# Fitting a nanobody to a Pseudoxanthomonas monooxygenase

An arginine on a helix, with isoleucine, leucine and histidine for neighbours, marked the site on our target, an antibiotic biosynthesis monooxygenase from Pseudoxanthomonas. From there the site ran across more helical surface and onto adjoining strands.

The target: MYPDTPPTSVSYRYGLATFIKVQEGARDAFIDVLGEVATVACQTPGCLDYIISLVPGEPHGVFVTEFWRSIDDQRGALHRPEIVALIERCSPLIDRVEQRALEPVA

The starting binder, a 118-residue nanobody: EVQLVESGGGVVQPGGSLRLSCAASGFTSDDYFVYWYRQAAGIERELIATISLRGTLKYVDSVKGRFTISRDNSENTMYLQMNSLRAEDTGLYYCARLDIEPIISLYWGQGTLVTVSS

The two are predicted to dock like this:
Amino acid sequence: MYPDTPPTSVSYRYGLATFIKVQEGARDAFIDVLGEVATVACQTPGCLDYIISLVPGEPHGVFVTEFWRSIDDQRGALHRPEIVALIERCSPLIDRVEQRALEPVA
Amino acid sequence: EVQLVESGGGVVQPGGSLRLSCAASGFTSDDYFVYWYRQAAGIERELIATISLRGTLKYVDSVKGRFTISRDNSENTMYLQMNSLRAEDTGLYYCARLDIEPIISLYWGQGTLVTVSS
Repeated sequence: MYPDTPPTSVSYRYGLATFIKVQEGARDAFIDVLGEVATVACQTPGCLDYIISLVPGEPHGVFVTEFWRSIDDQRGALHRPEIVALIERCSPLIDRVEQRALEPVA
Repeated sequence: EVQLVESGGGVVQPGGSLRLSCAASGFTSDDYFVYWYRQAAGIERELIATISLRGTLKYVDSVKGRFTISRDNSENTMYLQMNSLRAEDTGLYYCARLDIEPIISLYWGQGTLVTVSS
């Protein structure tokens, strides 16, 4: 008698919420590069969600929500050469960034 | 408290040289990018030189061969050597630092003024 197949589940262990204020006129260019980050990141093992949002009332604001299987998976992705190169391309457009680590509970 | 303080700006004649320093204090991470920007009056700031996370150096075409970016982690200082200065290099020069651990944080210096005039 075989044991029951273990349930397939997604376990969100680590999250990041990031608010980014970009230079005047730079938001479209920034989002274009950040979209490449999202694509590469979500090809990485352990990336569960990577979502780029506009913030109503913030004409220079961009919000990023990320969820990962583990902090180690996120750190590994962040140091990949492709991700580092994309950060180098978009980070000069940033005026200010506020990032907060999240511990998902539901 | 983390802080970046630029120094080394001043008035210099065309063809001259200056070395800018950006002293960092209060930082605990070795995983960071270094940027130098300049801003002329009435113009958007311009990225001119970068040290990437893995140490790759990049420059905007207008300063290639004239400017050299570097860092010395033992002194917590980042540098911009500027040679063969031109009038169009006049502006406020900023260092900036993007740390990627423990979370992404961007820090700016206050700027140091460079004036190139005959």

Every structure and binding outcome here was computed, not measured. Residues were numbered sequentially along each chain, without an antibody scheme. Each variant carried swaps in the binder and was compared with the running best.

## 1. Glu101 to Phe

The binder's Glu101, in CDR3, formed a salt bridge with target Arg75 and a hydrogen bond to His79. With Phe there, the binder was predicted to bind more tightly, and became the running best. The ring lay against target Ile71, Arg75 and Leu78, while binder Asp31 took over the bridge. This spot probably suited a large nonpolar group.

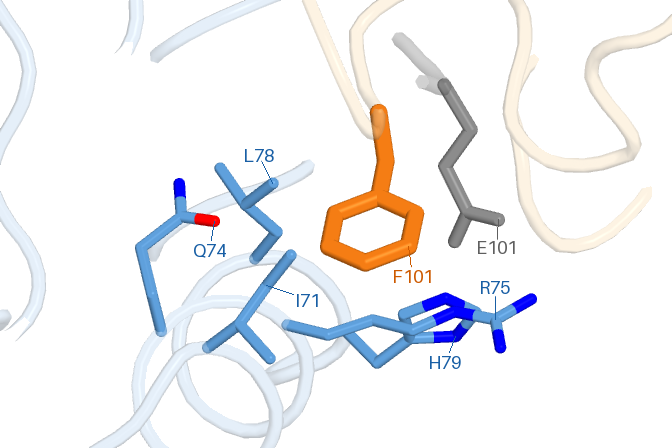
Glu101 (gray) to Phe (orange), with target Ile71, Arg75, Leu78 and His79 in blue. In every panel, a dashed line is a polar contact in that particular model; the discussion ignores those that don't recur across predictions.

## 2. Ile103 to Leu

Ile103, in CDR3, rested on target strand residues Gln99, Arg100 and Ala101. With Leu in place, the modelled binder matched the running best, which stayed. Leu reached the same residues, suggesting that branching mattered little here.

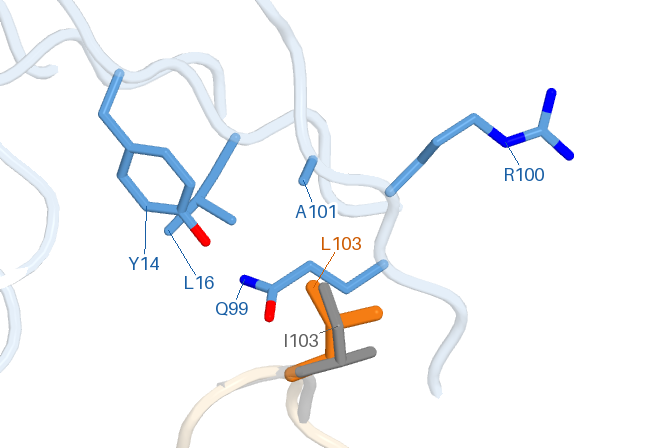
Ile103 to Leu, beside target Gln99, Arg100 and Ala101.

## 3. Pro102 to Ala

Pro102, in CDR3, only grazed target Tyr14, Leu16 and Gln99. The Ala variant was predicted to bind far less tightly and was dropped. Ala brushed target Arg75, the binder's Asp31 lost its bridge, and Phe101 left target Ile71. Proline's rigid ring may have held the loop in shape.

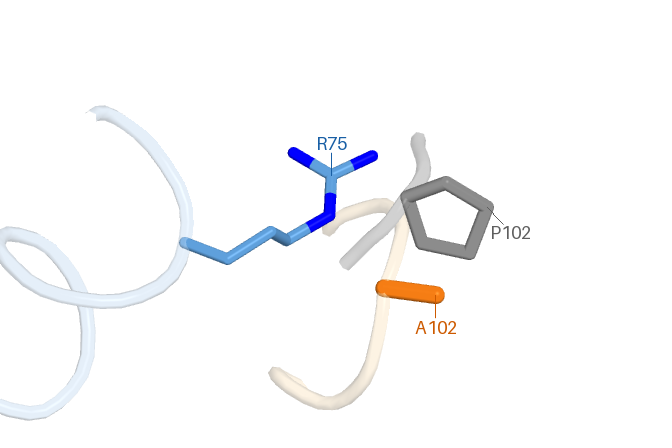
Pro102 to Ala, near target Arg75.

## 4. Phe101 to Leu and Ile103 to Met

The binder's Phe101 covered target Ile71, Arg75 and Leu78, and its Ile103 lay along the strand. With both swaps present, the predicted hold loosened greatly, and neither was kept. Leu retained only target Arg75, while Met added target Leu16. Losing the ring was the likelier cause, though neither swap was tested alone.

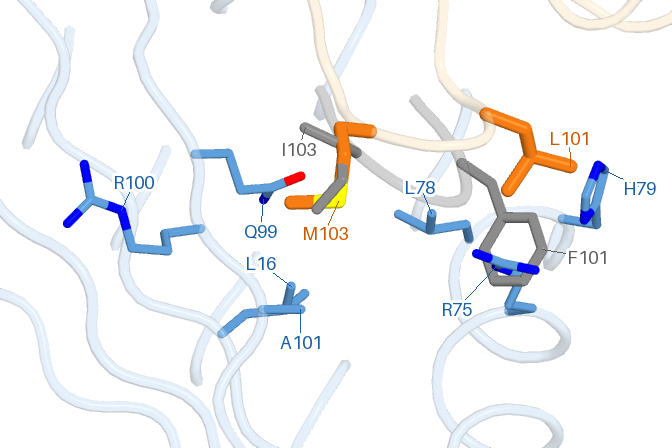
Phe101 to Leu and Ile103 to Met, with target Leu16, Arg75, Leu78 and Gln99.

## 5. Ile100 to Phe

Ile100, in CDR3, leaned on target Leu78. After the swap, the binder showed a loss in predicted affinity, so Ile stayed. Phe also reached target Ile87, but binder Ile103 lost target Arg100 and Ala101. The extra bulk may have displaced the loop.

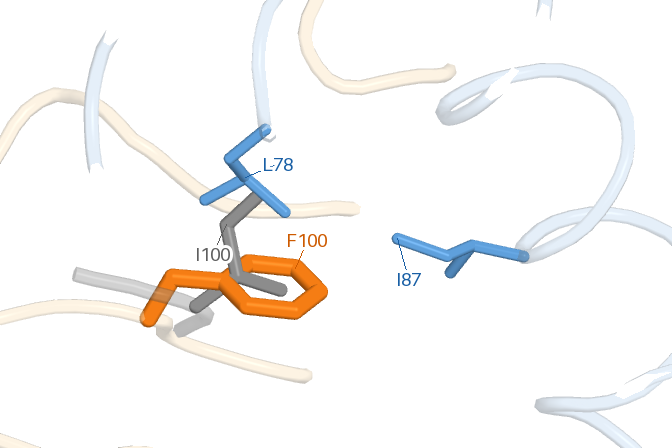
Ile100 to Phe, beside target Leu78 and Ile87.

## 6. Asp31 to Gln

Asp31, in CDR1, bridged to target Arg75 and hydrogen-bonded to His79. With Gln, the binder was predicted to bind far less tightly, and the swap was discarded. Gln merely skimmed target His79 and the bridge disappeared, pointing to a need for negative charge.

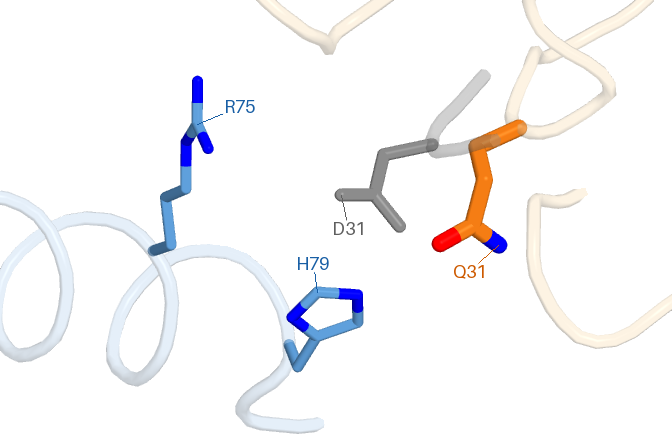
Asp31 to Gln, with target Arg75 and His79.

## 7. Phe101 to Asp

The binder's Phe101 sat against target Ile71, Arg75 and Leu78. With Asp in place, the modelled binder fell far short of the running best, and Phe remained. Asp made only faint contact with target His79, and binder Asp31 lost its bridge. A short, charged side chain probably could not cover this nonpolar patch, even with an arginine nearby.

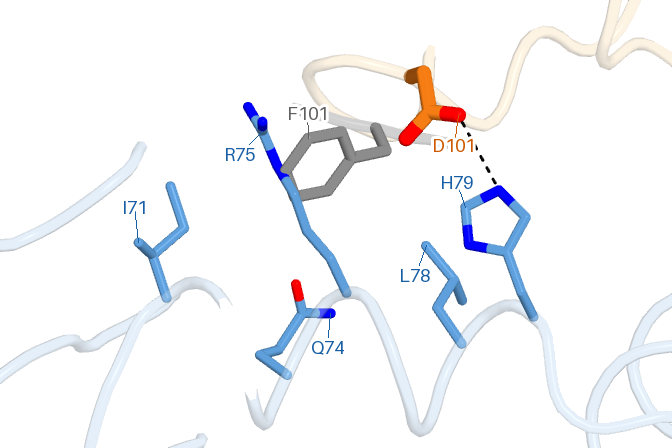
Phe101 to Asp, with target Ile71, Arg75, Leu78 and His79.

## 8. Phe33 to Tyr

Phe33, in CDR1, nestled against target helix residues Val84, Ile87 and Glu88. The Tyr variant formed a tighter predicted complex and became the running best. It kept those contacts and hydrogen-bonded to the backbone of target Val84, while binder Thr50 met target Glu88. The hydroxyl seemed to add an anchor at no cost in packing.

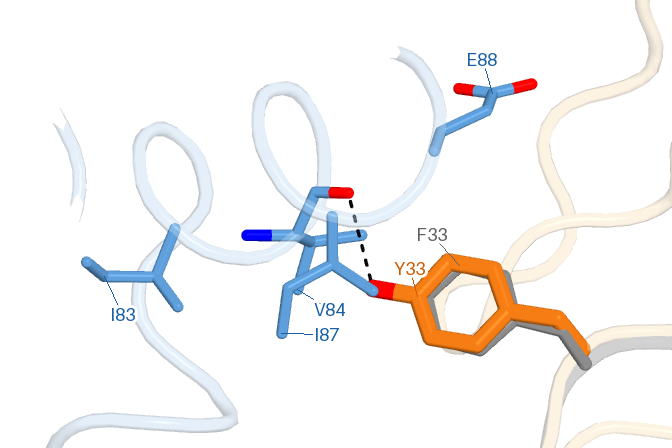
Phe33 to Tyr, beside target Val84, Ile87 and Glu88.

## 9. Tyr33 to Val and Ile104 to Leu

The binder's Tyr33 gripped that helix, while Ile104, in CDR3, touched target Val97 and Gln99 and made a backbone hydrogen bond to the latter. With both swaps, the predicted hold loosened sharply, and they were dropped. The binder could not be placed reliably. Removing the ring and hydroxyl plausibly hurt, but the two swaps could not be separated.

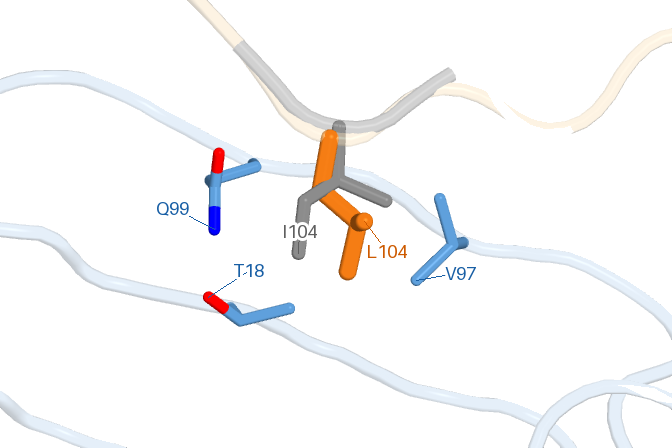
Ile104 to Leu, near target Thr18, Val97 and Gln99.

## 10. Arg54 to Gly and Leu106 to Met

Arg54, in CDR2, lay on target Pro81 and Val84 and hydrogen-bonded to the His79 backbone. Leu106, in CDR3, met target Ile94. After these swaps, computed affinity fell, and neither was retained. Gly hardly reached target Val84, and Met only grazed target Val97. Lost packing at either position could have been responsible.

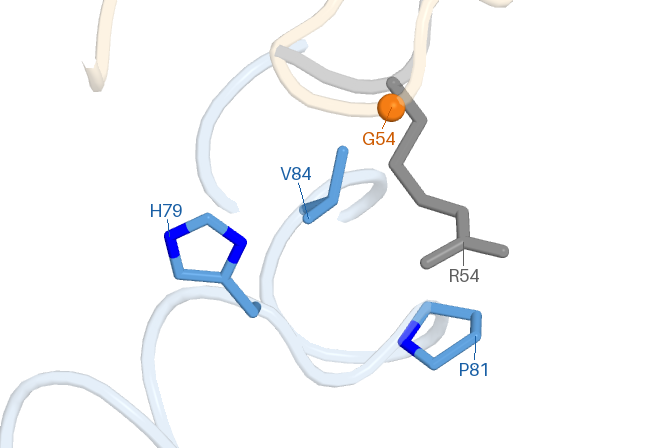
Arg54 to Gly, with target His79, Pro81 and Val84.

## 11. Asp31 to Glu and Arg54 to Leu

The binder's Asp31 engaged target Arg75 and His79, and its Arg54 contacted target His79, Pro81 and Val84. With both swaps, the binder was predicted to bind more tightly, and became the running best. Glu preserved Asp's contacts, Leu kept Arg's packing without its hydrogen bond, and binder Thr50 now hydrogen-bonded to target Glu88. The longer acid, the nonpolar Leu or both may have helped.

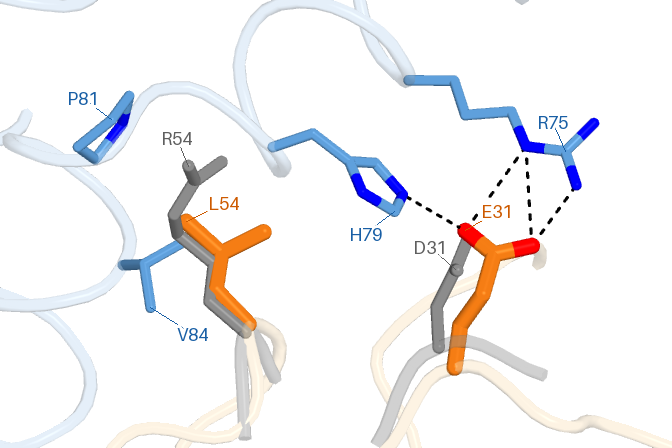
Asp31 to Glu and Arg54 to Leu, with target Arg75, His79, Pro81 and Val84.

## 12. Leu98 to Ser

Leu98, in CDR3, lightly brushed target Ile87 and Ser91. With Ser in place, the binder was predicted to underperform the running best by a wide margin, so Leu stayed. No dependable binding arrangement emerged. Leu's slight contacts did not explain this; perhaps it supported the binder's own loops.

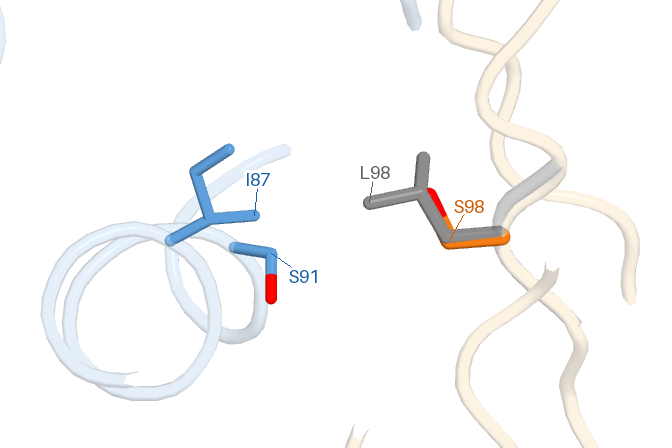
Leu98 to Ser, laid onto the earlier design's pose, near target Ile87 and Ser91.

## 13. Leu98 to Asp and Ile100 to Ala

The binder's Leu98 skimmed target Ile87 and Ser91, and its Ile100 rested on target Leu78. This variant formed a far weaker predicted complex and was set aside. Its position on the target was uncertain. That fitted a need for nonpolar bulk at binder position 98, although shortening Ile100 could have contributed.

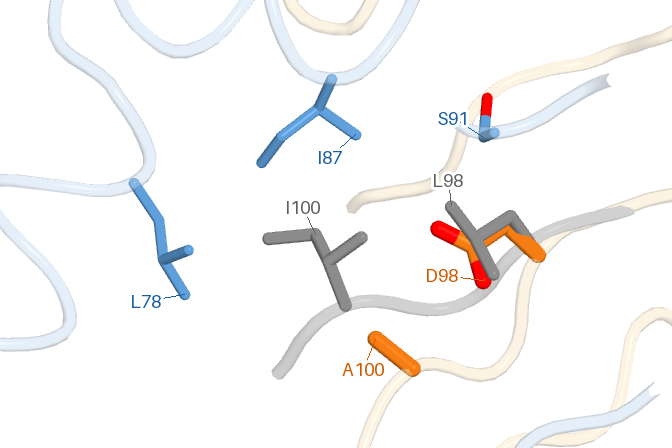
Leu98 to Asp and Ile100 to Ala, laid onto the earlier design's pose, with target Leu78, Ile87 and Ser91.

## 14. Ile103 to Gln

The binder's Ile103 now touched target Gln99 and Ala101. With Gln present, the predicted hold was about the same, and the running best stood. Gln only skirted the strand, and binder Phe101 lost target Leu78. Close packing at position 103 seemed dispensable.

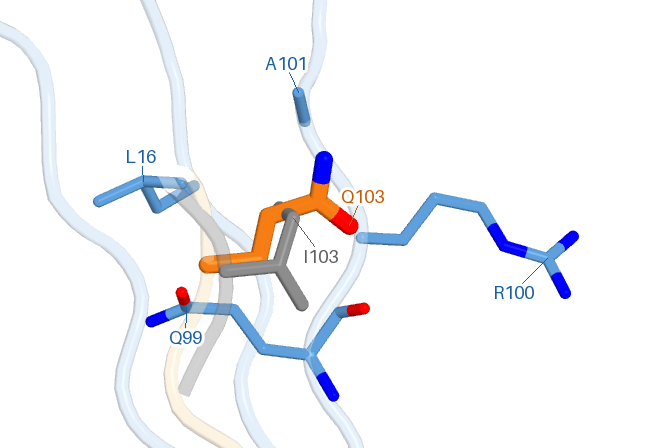
Ile103 to Gln, beside target Gln99, Arg100 and Ala101.

## 15. Ile103 to Leu

This swap returned in the newer binder, where Ile103 lay on target Gln99 and Ala101. Afterward, predicted affinity was level with the running best, and Ile stayed. Leu added target Arg100 without evident benefit, again suggesting a tolerant position.

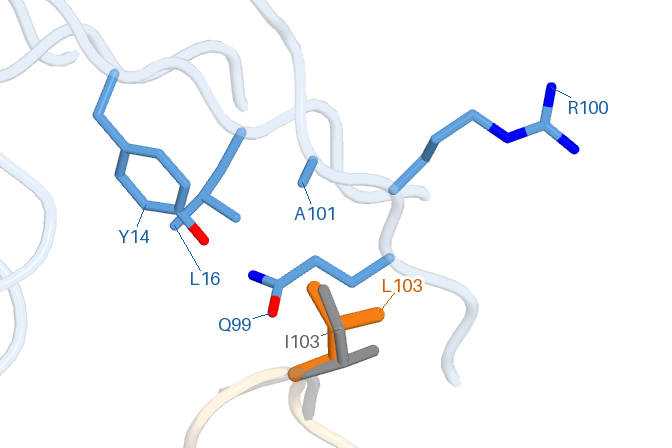
Ile103 to Leu, with target Tyr14, Leu16, Gln99, Arg100 and Ala101.

## 16. Ser52 to His

Ser52, in CDR2, just reached target Val84 and Glu88. With His, the binder was predicted to bind less tightly, and Ser was kept. His pressed against both residues, but binder Thr50 lost its hydrogen bond to target Glu88. The ring may have crowded that polar contact.

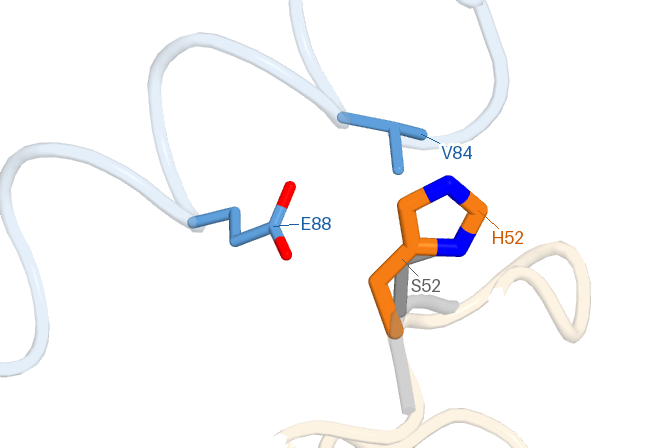
Ser52 to His, near target Val84 and Glu88.

## 17. Phe101 to Tyr

The binder's Phe101 spanned target Ile71, Arg75 and Leu78. With Tyr in place, the modelled binder matched the running best without replacing it. Tyr held target Ile71 and Arg75 but not Leu78, and framework Arg45 bridged to target Asp95. Either aromatic ring seemed to serve.

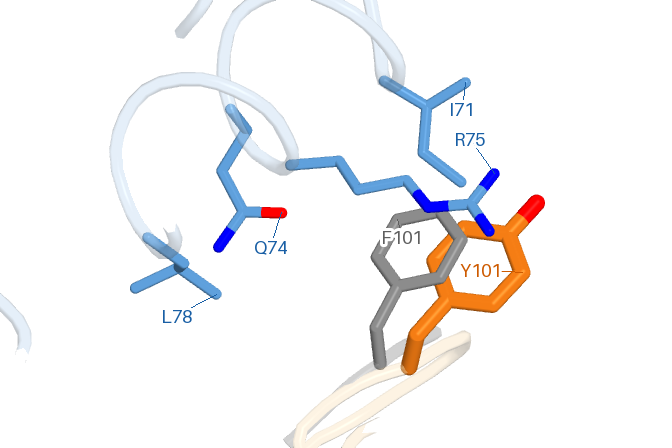
Phe101 to Tyr, beside target Ile71, Arg75 and Leu78.

## 18. Pro102 to Arg

The binder's Pro102 made glancing contact with target Tyr14 and Gln99. The Arg variant was predicted to bind far less tightly and was dropped. Arg grazed those residues and target Arg75, while binder Glu31 lost target His79 and Phe101 lost target Ile71. As with Ala, the disruption spread to other contacts, suggesting that proline shaped the loop.

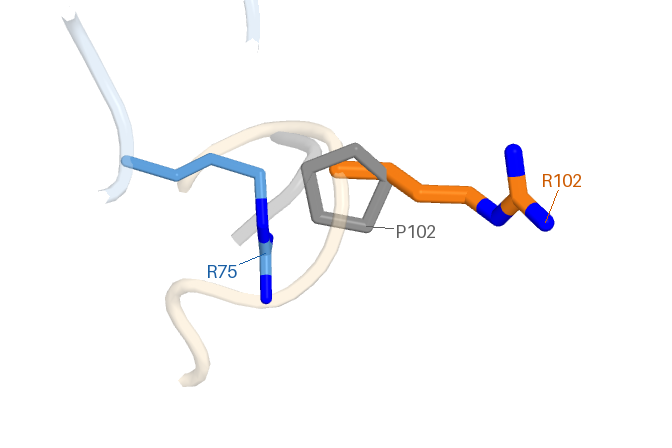
Pro102 to Arg, near target Arg75.

## What this target wanted

The overall best was variant 11, carrying Asp31 to Glu, Phe33 to Tyr, Arg54 to Leu and Glu101 to Phe. It was predicted to bind far better than the starting design, with a confidently modelled interface.

Its sequence: EVQLVESGGGVVQPGGSLRLSCAASGFTSDEYYVYWYRQAAGIERELIATISLLGTLKYVDSVKGRFTISRDNSENTMYLQMNSLRAEDTGLYYCARLDIFPIISLYWGQGTLVTVSS

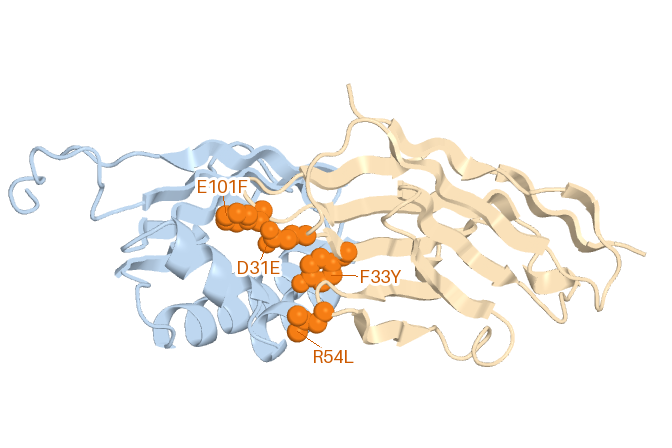
The final complex, with the target pale blue, the binder pale orange and the changed side chains as orange spheres.

Around target Arg75, the predictions favored a division of labour: an aromatic ring at binder position 101 for packing, and an acid at 31 for the salt bridge. Around target Val84, they favored Tyr at binder position 33 and accepted Leu at 54, which was only tested together with Glu31.

The binder's Thr50 and Lys58 held target Glu88, its Tyr35 and Leu47 met target Ser91 and Pro92, and its Ile100, Ile104 and Leu106 supplied further packing. Position 103 accepted Ile, Leu or Gln alike.

The predictions argued against neutralizing binder position 31, giving up the ring at 101, or putting bulky rings at 52 or 100. They also favored keeping the binder's Leu98 and Pro102, which scarcely met the target yet fared far better than every replacement tried.